The target is a bacterial cupin type-2 domain-containing protein, possibly a single domain of it: MLTKVNVVNEVNALGQLFVYKKIARLNEHVLSVVQVENRTLDFHVHDLSDELFYVIEGSFELETKEGLTKVNQGEFIIVPRNTPHRPVVGKLTKFLMIELEGTLNKENSGDLYED

The starting binder is a nanobody of 126 residues: QVQLVESGGGSVQAGGSLRLSCAASGNISDDILFGWFRQAPGKEREGVAALAVFSGRPYYADSVKGRFTVSLDNAKNTVYLQMNSLKPEDTALYYCAAVDNYGGYGLFSADLYDYWGQGTQVTVSA

This is the structural model for those sequences.
Amino acid sequence: MLTKVNVVNEVNALGQLFVYKKIARLNEHVLSVVQVENRTLDFHVHDLSDELFYVIEGSFELETKEGLTKVNQGEFIIVPRNTPHRPVVGKLTKFLMIELEGTLNKENSGDLYED
Amino acid sequence: QVQLVESGGGSVQAGGSLRLSCAASGNISDDILFGWFRQAPGKEREGVAALAVFSGRPYYADSVKGRFTVSLDNAKNTVYLQMNSLKPEDTALYYCAAVDNYGGYGLFSADLYDYWGQGTQVTVSA
């Protein structure tokens, strides 16, 4: 049986900031939603997984050591593995995240993914 | 469409200070990234500072870090470059630059920026 997911509804149903909710799996990749406000994450790197940030609502900047990218609503950016980066978030931003299952890094991301 | 006009250049002795101004006109949105570049005679143009309007965050080349400060006055649509502890090697034509859809790598690459001012000369004597 096929089940569709509305990512806007899933992220809007979150009761907390900074809590990642897994909403689907595509092969070895996990799709999660999260909402973030007024936070600059520490620089971090994922050595095994690329990481996709899709902006459902809001805008943020993704900082690397050499560049800065503003990502607006309806846009995404893929950070290749082994690329030090940090998201810069001011006002409330709602994300869809895609990465390989098991890409947990409490020192760099801060939050535990739900299973 | 963004237009940029620099001012504030001049001559100063080593160790001195200057403040450059870049008056921006047109639509200044949260998608704008400002850059300061310089070009000395016989050298390639190099980026020295950048400022993202959205976050207000400044970025600096290693050669000027700790000596230069970039800032924006949103009310005046004016970007400033405060240059302290100036050295003879800071002598150059300084350009203000902007782009309204910034992304990726190359924050100090001139090719990233679409809009440029005419330049203002800074001369630092030994």

The site lies mainly on the target's strands, taking in S59 to E63, G67 to K70, N72, R86 and V88, along with the loop residue E66. All three of the nanobody's binding loops reach it. In CDR1, D31 meets the target's K70 and N72. In CDR2, F54 lies against the surface, S55 hydrogen-bonds to the target's E61, and R57 and Y59 engage its E63. In CDR3, Y102, G104 and L107 gather around the target's L68, with Y102 also reaching E61.

Every structure and outcome here is computed, and none comes from an experiment. Residues are numbered sequentially along each chain, not by an antibody scheme. Each round is compared with the parent, the best design up to that point.

## Round 1: position 31

What does D31→N in the binder's CDR1 do?

Prediction: Predicted binding is about the same. D31 forms a salt bridge with the target's K70 and a hydrogen bond to its N72. Asparagine has a similar shape without the charge, and it hydrogen-bonds to both, which may make up for the lost salt bridge. The starting design remains the parent.

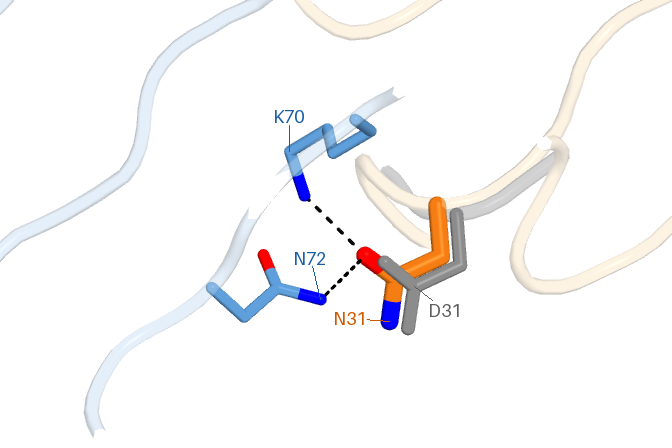
D31→N beside the target's K70 and N72, with the old side chain in gray, the new one in orange and target residues in blue. Here and below, any dashes link polar atoms that lie close in one sampled model; the description keeps to bonds found in a majority of the models.

## Round 2: position 106

How does the binder fare with G106→P in CDR3?

Prediction: This change makes predicted binding stronger. Glycine and proline both only graze the target's E66, so the contacts do not explain the gain. Proline restricts the backbone where glycine leaves it flexible, and it may steady CDR3 in a shape that suits the site. P106 is carried forward in the new parent.

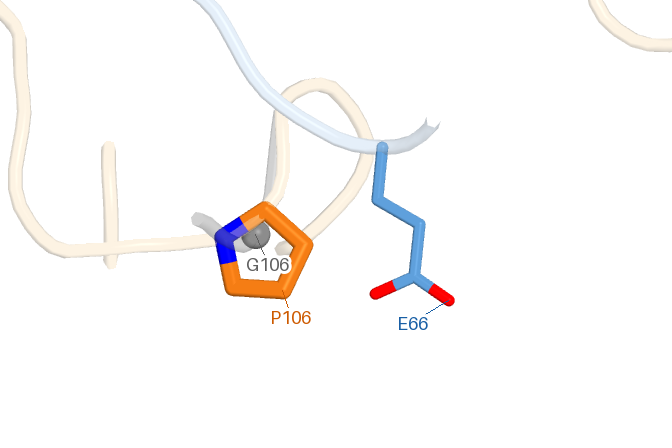
G106→P with the target's E66.

## Round 3: position 55

What follows from S55→A in CDR2?

Prediction: Predicted binding is far weaker. In the parent, the hydroxyl of S55 hydrogen-bonds to the target's E61. Alanine removes just that hydroxyl, and the variant can no longer be placed on the target with confidence. This suggests that the bond to the glutamate is an important anchor, so S55 stays.

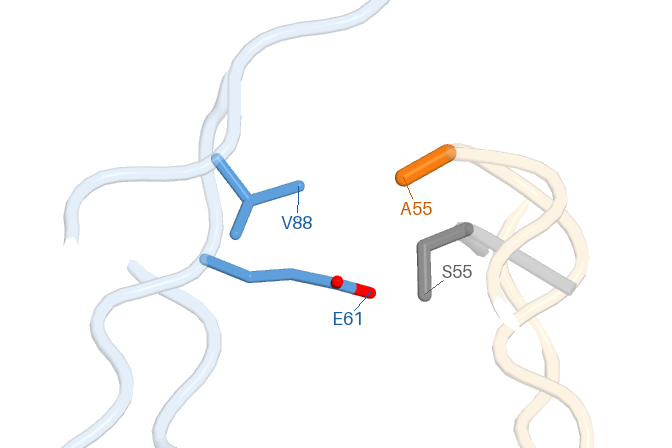
S55→A with the target's E61 and V88.

## Round 4: position 102

What is the effect of Y102→W in CDR3?

Prediction: The result is much weaker predicted binding. Y102 hydrogen-bonds to the target's E61, packs against E61, L68, T69 and K70, and makes a backbone-to-backbone hydrogen bond with K70. With tryptophan, no reliable binding arrangement emerges. Its larger ring system probably cannot fill the same space while offering E61 a donor where the tyrosine hydroxyl sits. The change is dropped.

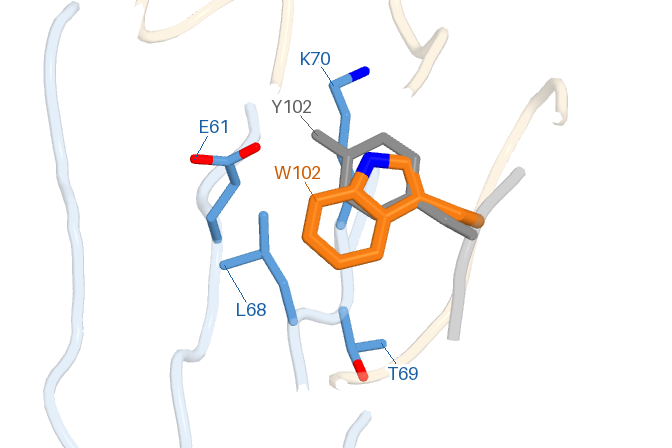
Y102→W laid onto the parent's pose, with the target's E61, L68, T69 and K70.

## Round 5: position 107

How does L107→Y in CDR3 compare with the parent?

Prediction: Predicted binding is weaker. The backbone of L107 hydrogen-bonds to the backbone of the target's E66. Tyrosine keeps that bond and adds packing against E66 and G67, while the binder's P106 now packs on E66 too. These added contacts do not account for the loss, and they show that touching more of the target need not improve a design. L107 is retained.

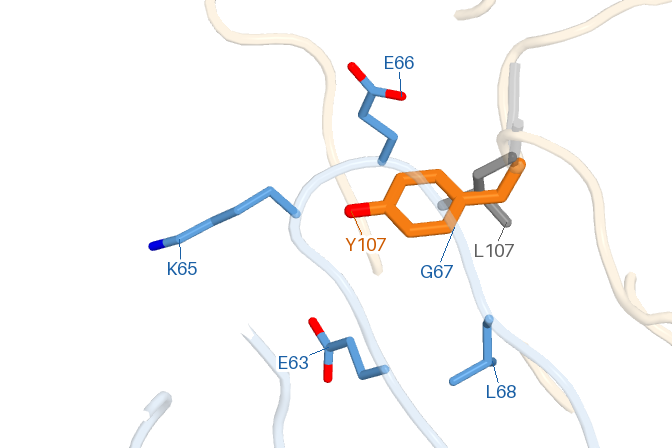
L107→Y with the target's E63, K65, E66, G67 and L68.

## Round 6: position 102

What happens with Y102→F in CDR3?

Prediction: Here predicted binding is far weaker, and the variant's position on the target becomes uncertain. Phenylalanine keeps the ring that in the parent lies against the target's L68, T69 and K70, but it lacks the hydroxyl that bonds to E61. An aromatic ring alone therefore seems insufficient, as it did with tryptophan. The parent keeps Y102.

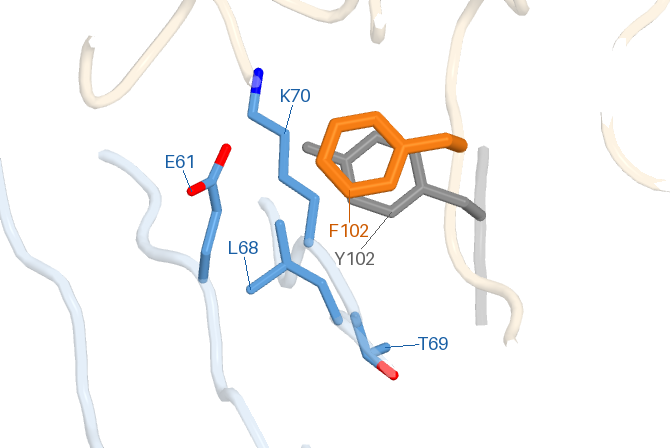
Y102→F with the target's E61, L68, T69 and K70.

## Round 7: position 103

What does the binder make of G103→D in CDR3?

Prediction: Predicted binding becomes much weaker. G103 only brushes the target's L68 and T69, yet with aspartate there is no dependable model of the complex. The light contacts do not explain so large a loss. Aspartate may crowd the loop beside Y102, or its negative charge may be unwelcome on a surface that already carries E61, E63 and E66. It is not kept.

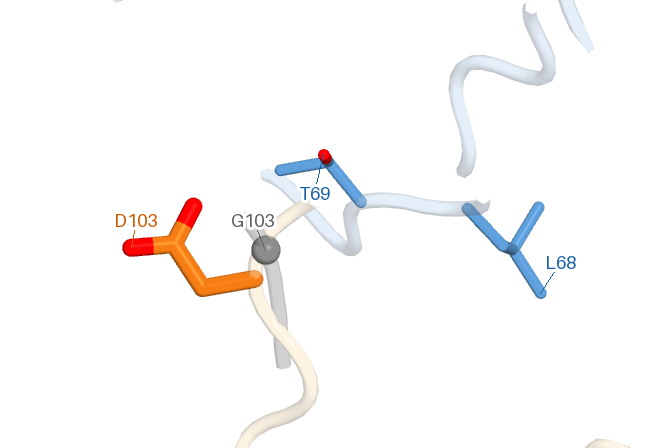
G103→D with the target's L68 and T69.

## Round 8: positions 30, 55 and 57

What comes of combining D30→Q in CDR1 with S55→D and R57→L in CDR2?

Prediction: Together they give far weaker predicted binding, with no trustworthy placement on the target. In the parent, D30 lightly touches the target's K70, and S55 bonds to E61. R57 forms a salt bridge with the target's E63 and packs on V88, though it also sits near the like-charged R86.

Aspartate at 55 would set a negative charge against E61, leucine at 57 cannot form a salt bridge, and glutamine at 30 removes a negative charge near K70. Any of these could contribute, and this round cannot separate them. All three are discarded.

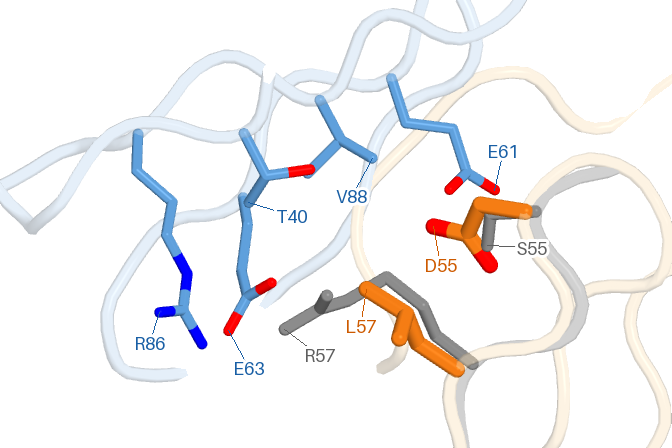
R57→L and S55→D laid onto the parent's pose, with the target's T40, E61, E63, R86 and V88.

## Round 9: position 102

Where does Y102→Q in CDR3 leave the design?

Prediction: It leaves predicted binding much weaker, and the modelled complex is unreliable. Glutamine can donate hydrogen bonds, but it is shorter than tyrosine and has no flat ring to lay against the target's L68, T69 and K70. Taken with tryptophan and phenylalanine, this suggests that the position needs both the ring and a hydroxyl placed to reach E61. Y102 stays.

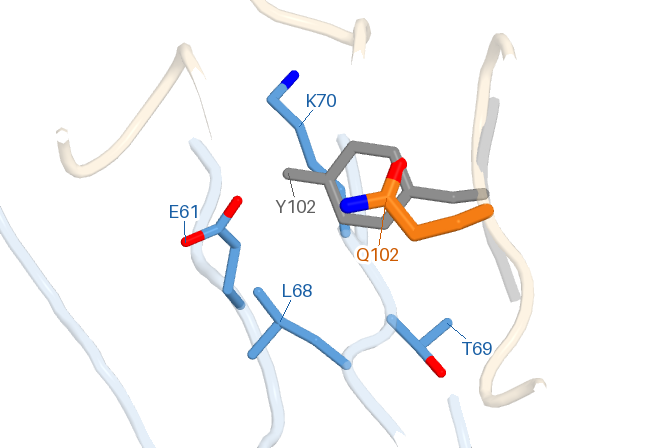
Y102→Q with the target's E61, L68, T69 and K70.

## Round 10: position 55

How does S55→N in CDR2 turn out?

Prediction: Predicted binding is far weaker, with no clear way for the variant to sit on the target. Asparagine could in principle replace serine's hydrogen bond to the target's E61, but it is bulkier and holds its donor farther from the backbone. Read alongside alanine and aspartate, it points to a need for a donor that is also small. The parent is unchanged.

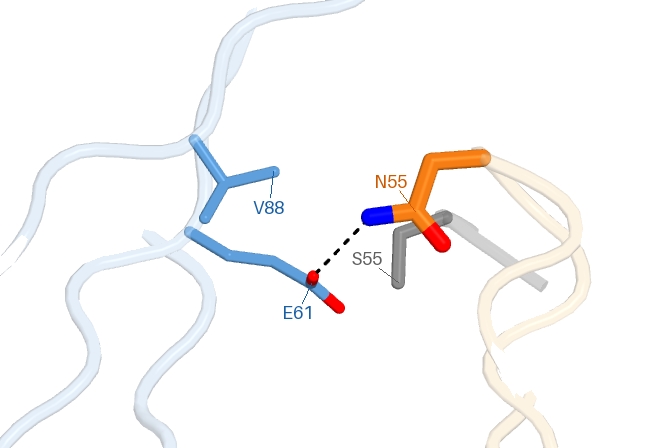
S55→N with the target's E61 and V88.

## Round 11: position 52

What is the outcome of A52→N in CDR2?

Prediction: Much weaker predicted binding follows. A52 makes only slight contact with the target's E61 and L68, and the asparagine variant cannot be positioned with any certainty. The binder's S55 and Y102 both bond to that same glutamate, so a larger side chain nearby may disturb their arrangement. A52 remains.

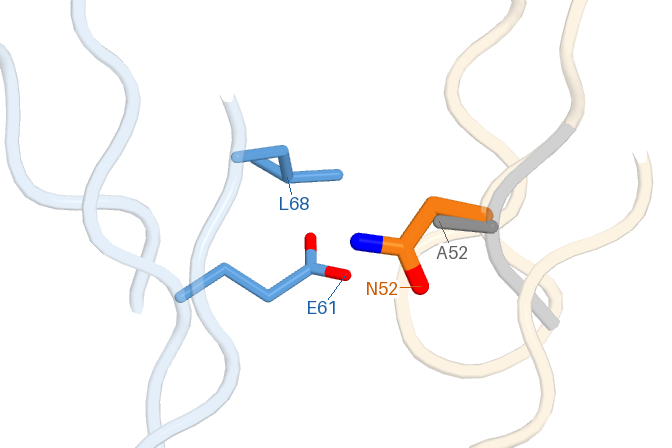
A52→N laid onto the parent's pose, with the target's E61 and L68.

## Round 12: position 33

What difference does L33→V in CDR1 make?

Prediction: Predicted binding is far weaker. L33 just reaches the target's L68, and with valine the model finds no convincing fit. That slight contact does little to explain the result. Valine is shorter and branches closer to the backbone, so it may leave a gap or alter how the binder's loops support one another. The change is set aside.

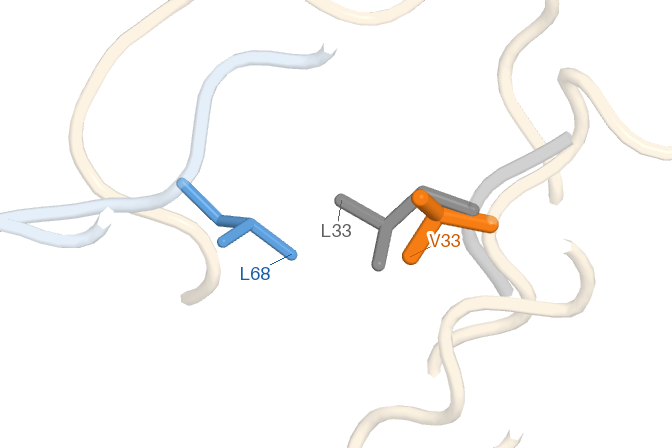
L33→V with the target's L68.

## Round 13: position 31

What does D31→N in CDR1 do in the parent that carries P106?

Prediction: In this parent, predicted binding is stronger. As in round 1, hydrogen bonds to the target's K70 and N72 replace the salt bridge to K70 and the bond to N72. This time the binder's D30 also gains a backbone hydrogen bond to K70, and its F54 gains packing on the target's V88.

The interface may settle a little differently with P106 present, which suggests that a neutral change can be worth retesting in a new background. N31 joins P106 in the parent.

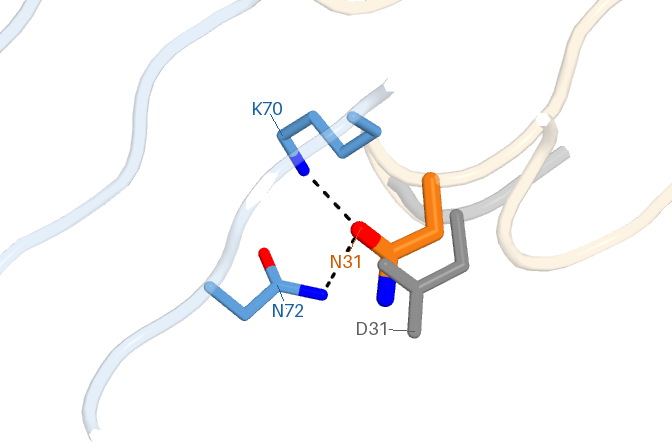
D31→N with the target's K70 and N72.

## Round 14: position 105

How does the design respond to Y105→H in CDR3?

Prediction: Predicted binding is essentially unchanged. Y105 skims the target's E66 and G67, while histidine skims only G67. Neither engages the surface closely, so the position appears to tolerate a smaller side chain. The parent keeps Y105.

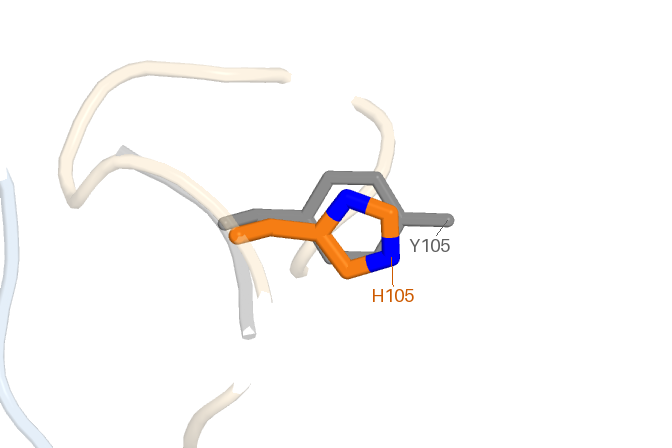
Y105→H, with no target residue close enough to be drawn.

## Round 15: positions 29, 103 and 105

What comes of combining S29→D in CDR1 with G103→S and Y105→Q in CDR3?

Prediction: Together they give stronger predicted binding. Position 29 has no lasting contact with the target before or after. S103 brushes the target's L68 and T69 as glycine does, and Q105 lightly touches L68 as well as the E66 and G67 that tyrosine reaches.

The clearest difference is at the binder's G104, between the two CDR3 changes. Its backbone gains hydrogen bonds to the target's L68 backbone and to T69, bonds also seen in the starting design. The loop may sit better against the strand, but no single change can take the credit. Position 103 can evidently hold a small, neutral side chain in this combination. All three changes are kept.

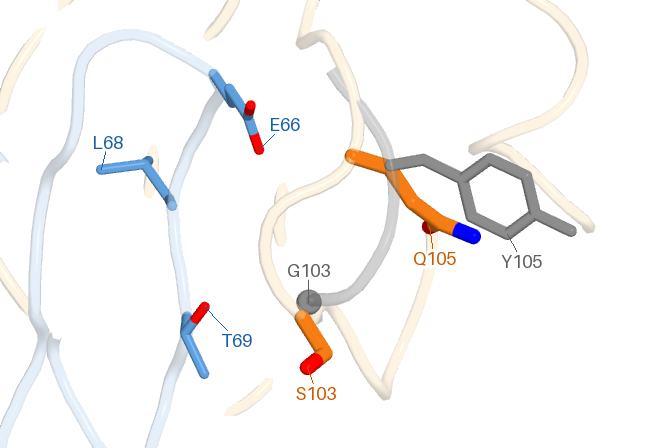
Y105→Q and G103→S with the target's E66, L68 and T69.

## The final design

The best design overall is that of round 15, carrying S29→D, D31→N, G103→S, Y105→Q and G106→P. Its predicted binding is far stronger than the starting design's, and its interface is modelled with confidence.

Its sequence is: QVQLVESGGGSVQAGGSLRLSCAASGNIDDNILFGWFRQAPGKEREGVAALAVFSGRPYYADSVKGRFTVSLDNAKNTVYLQMNSLKPEDTALYYCAAVDNYSGQPLFSADLYDYWGQGTQVTVSA

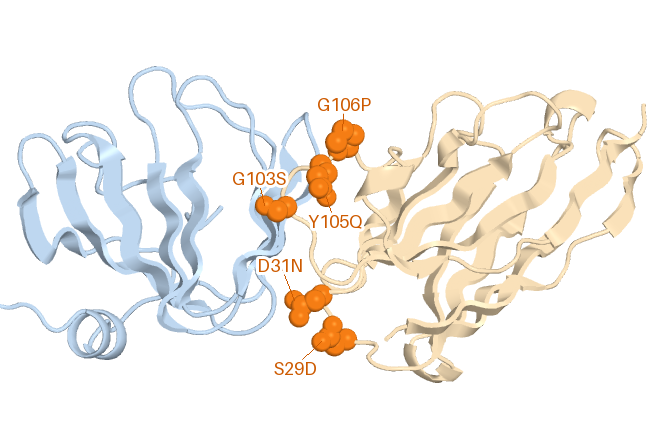
The whole final complex, with the target in pale blue, the binder in pale orange and the side chains that differ from the start as orange spheres.

## What this target wants

The predictions favor two well-placed hydroxyls on the target's E61, one from a small serine at binder position 55 and one from tyrosine at 102. That tyrosine also packs along the target's L68 to K70 and, with G104, hydrogen-bonds to the strand's backbone. Around this core, the binder's aromatic F54 covers the target's F60, E61, K70 and V88. Its Y59 bonds to E63, and both Y59 and L107 pack on L68.

At the target's K70 and N72, the favored arrangement is a neutral amide at binder position 31, beside D30, which forms a salt bridge with K70 in the final model. In CDR3 the predictions favor proline at 106 and accept several side chains at 105. The binder's R57 is unresolved: it ends near the target's R86 without its earlier salt bridge, and it is never changed alone.

The predictions argue against replacing the binder's S55 or Y102, and against aspartate at 103, asparagine at 52, valine at 33 or tyrosine at 107. Even residues that hardly touch this target can matter greatly to predicted binding.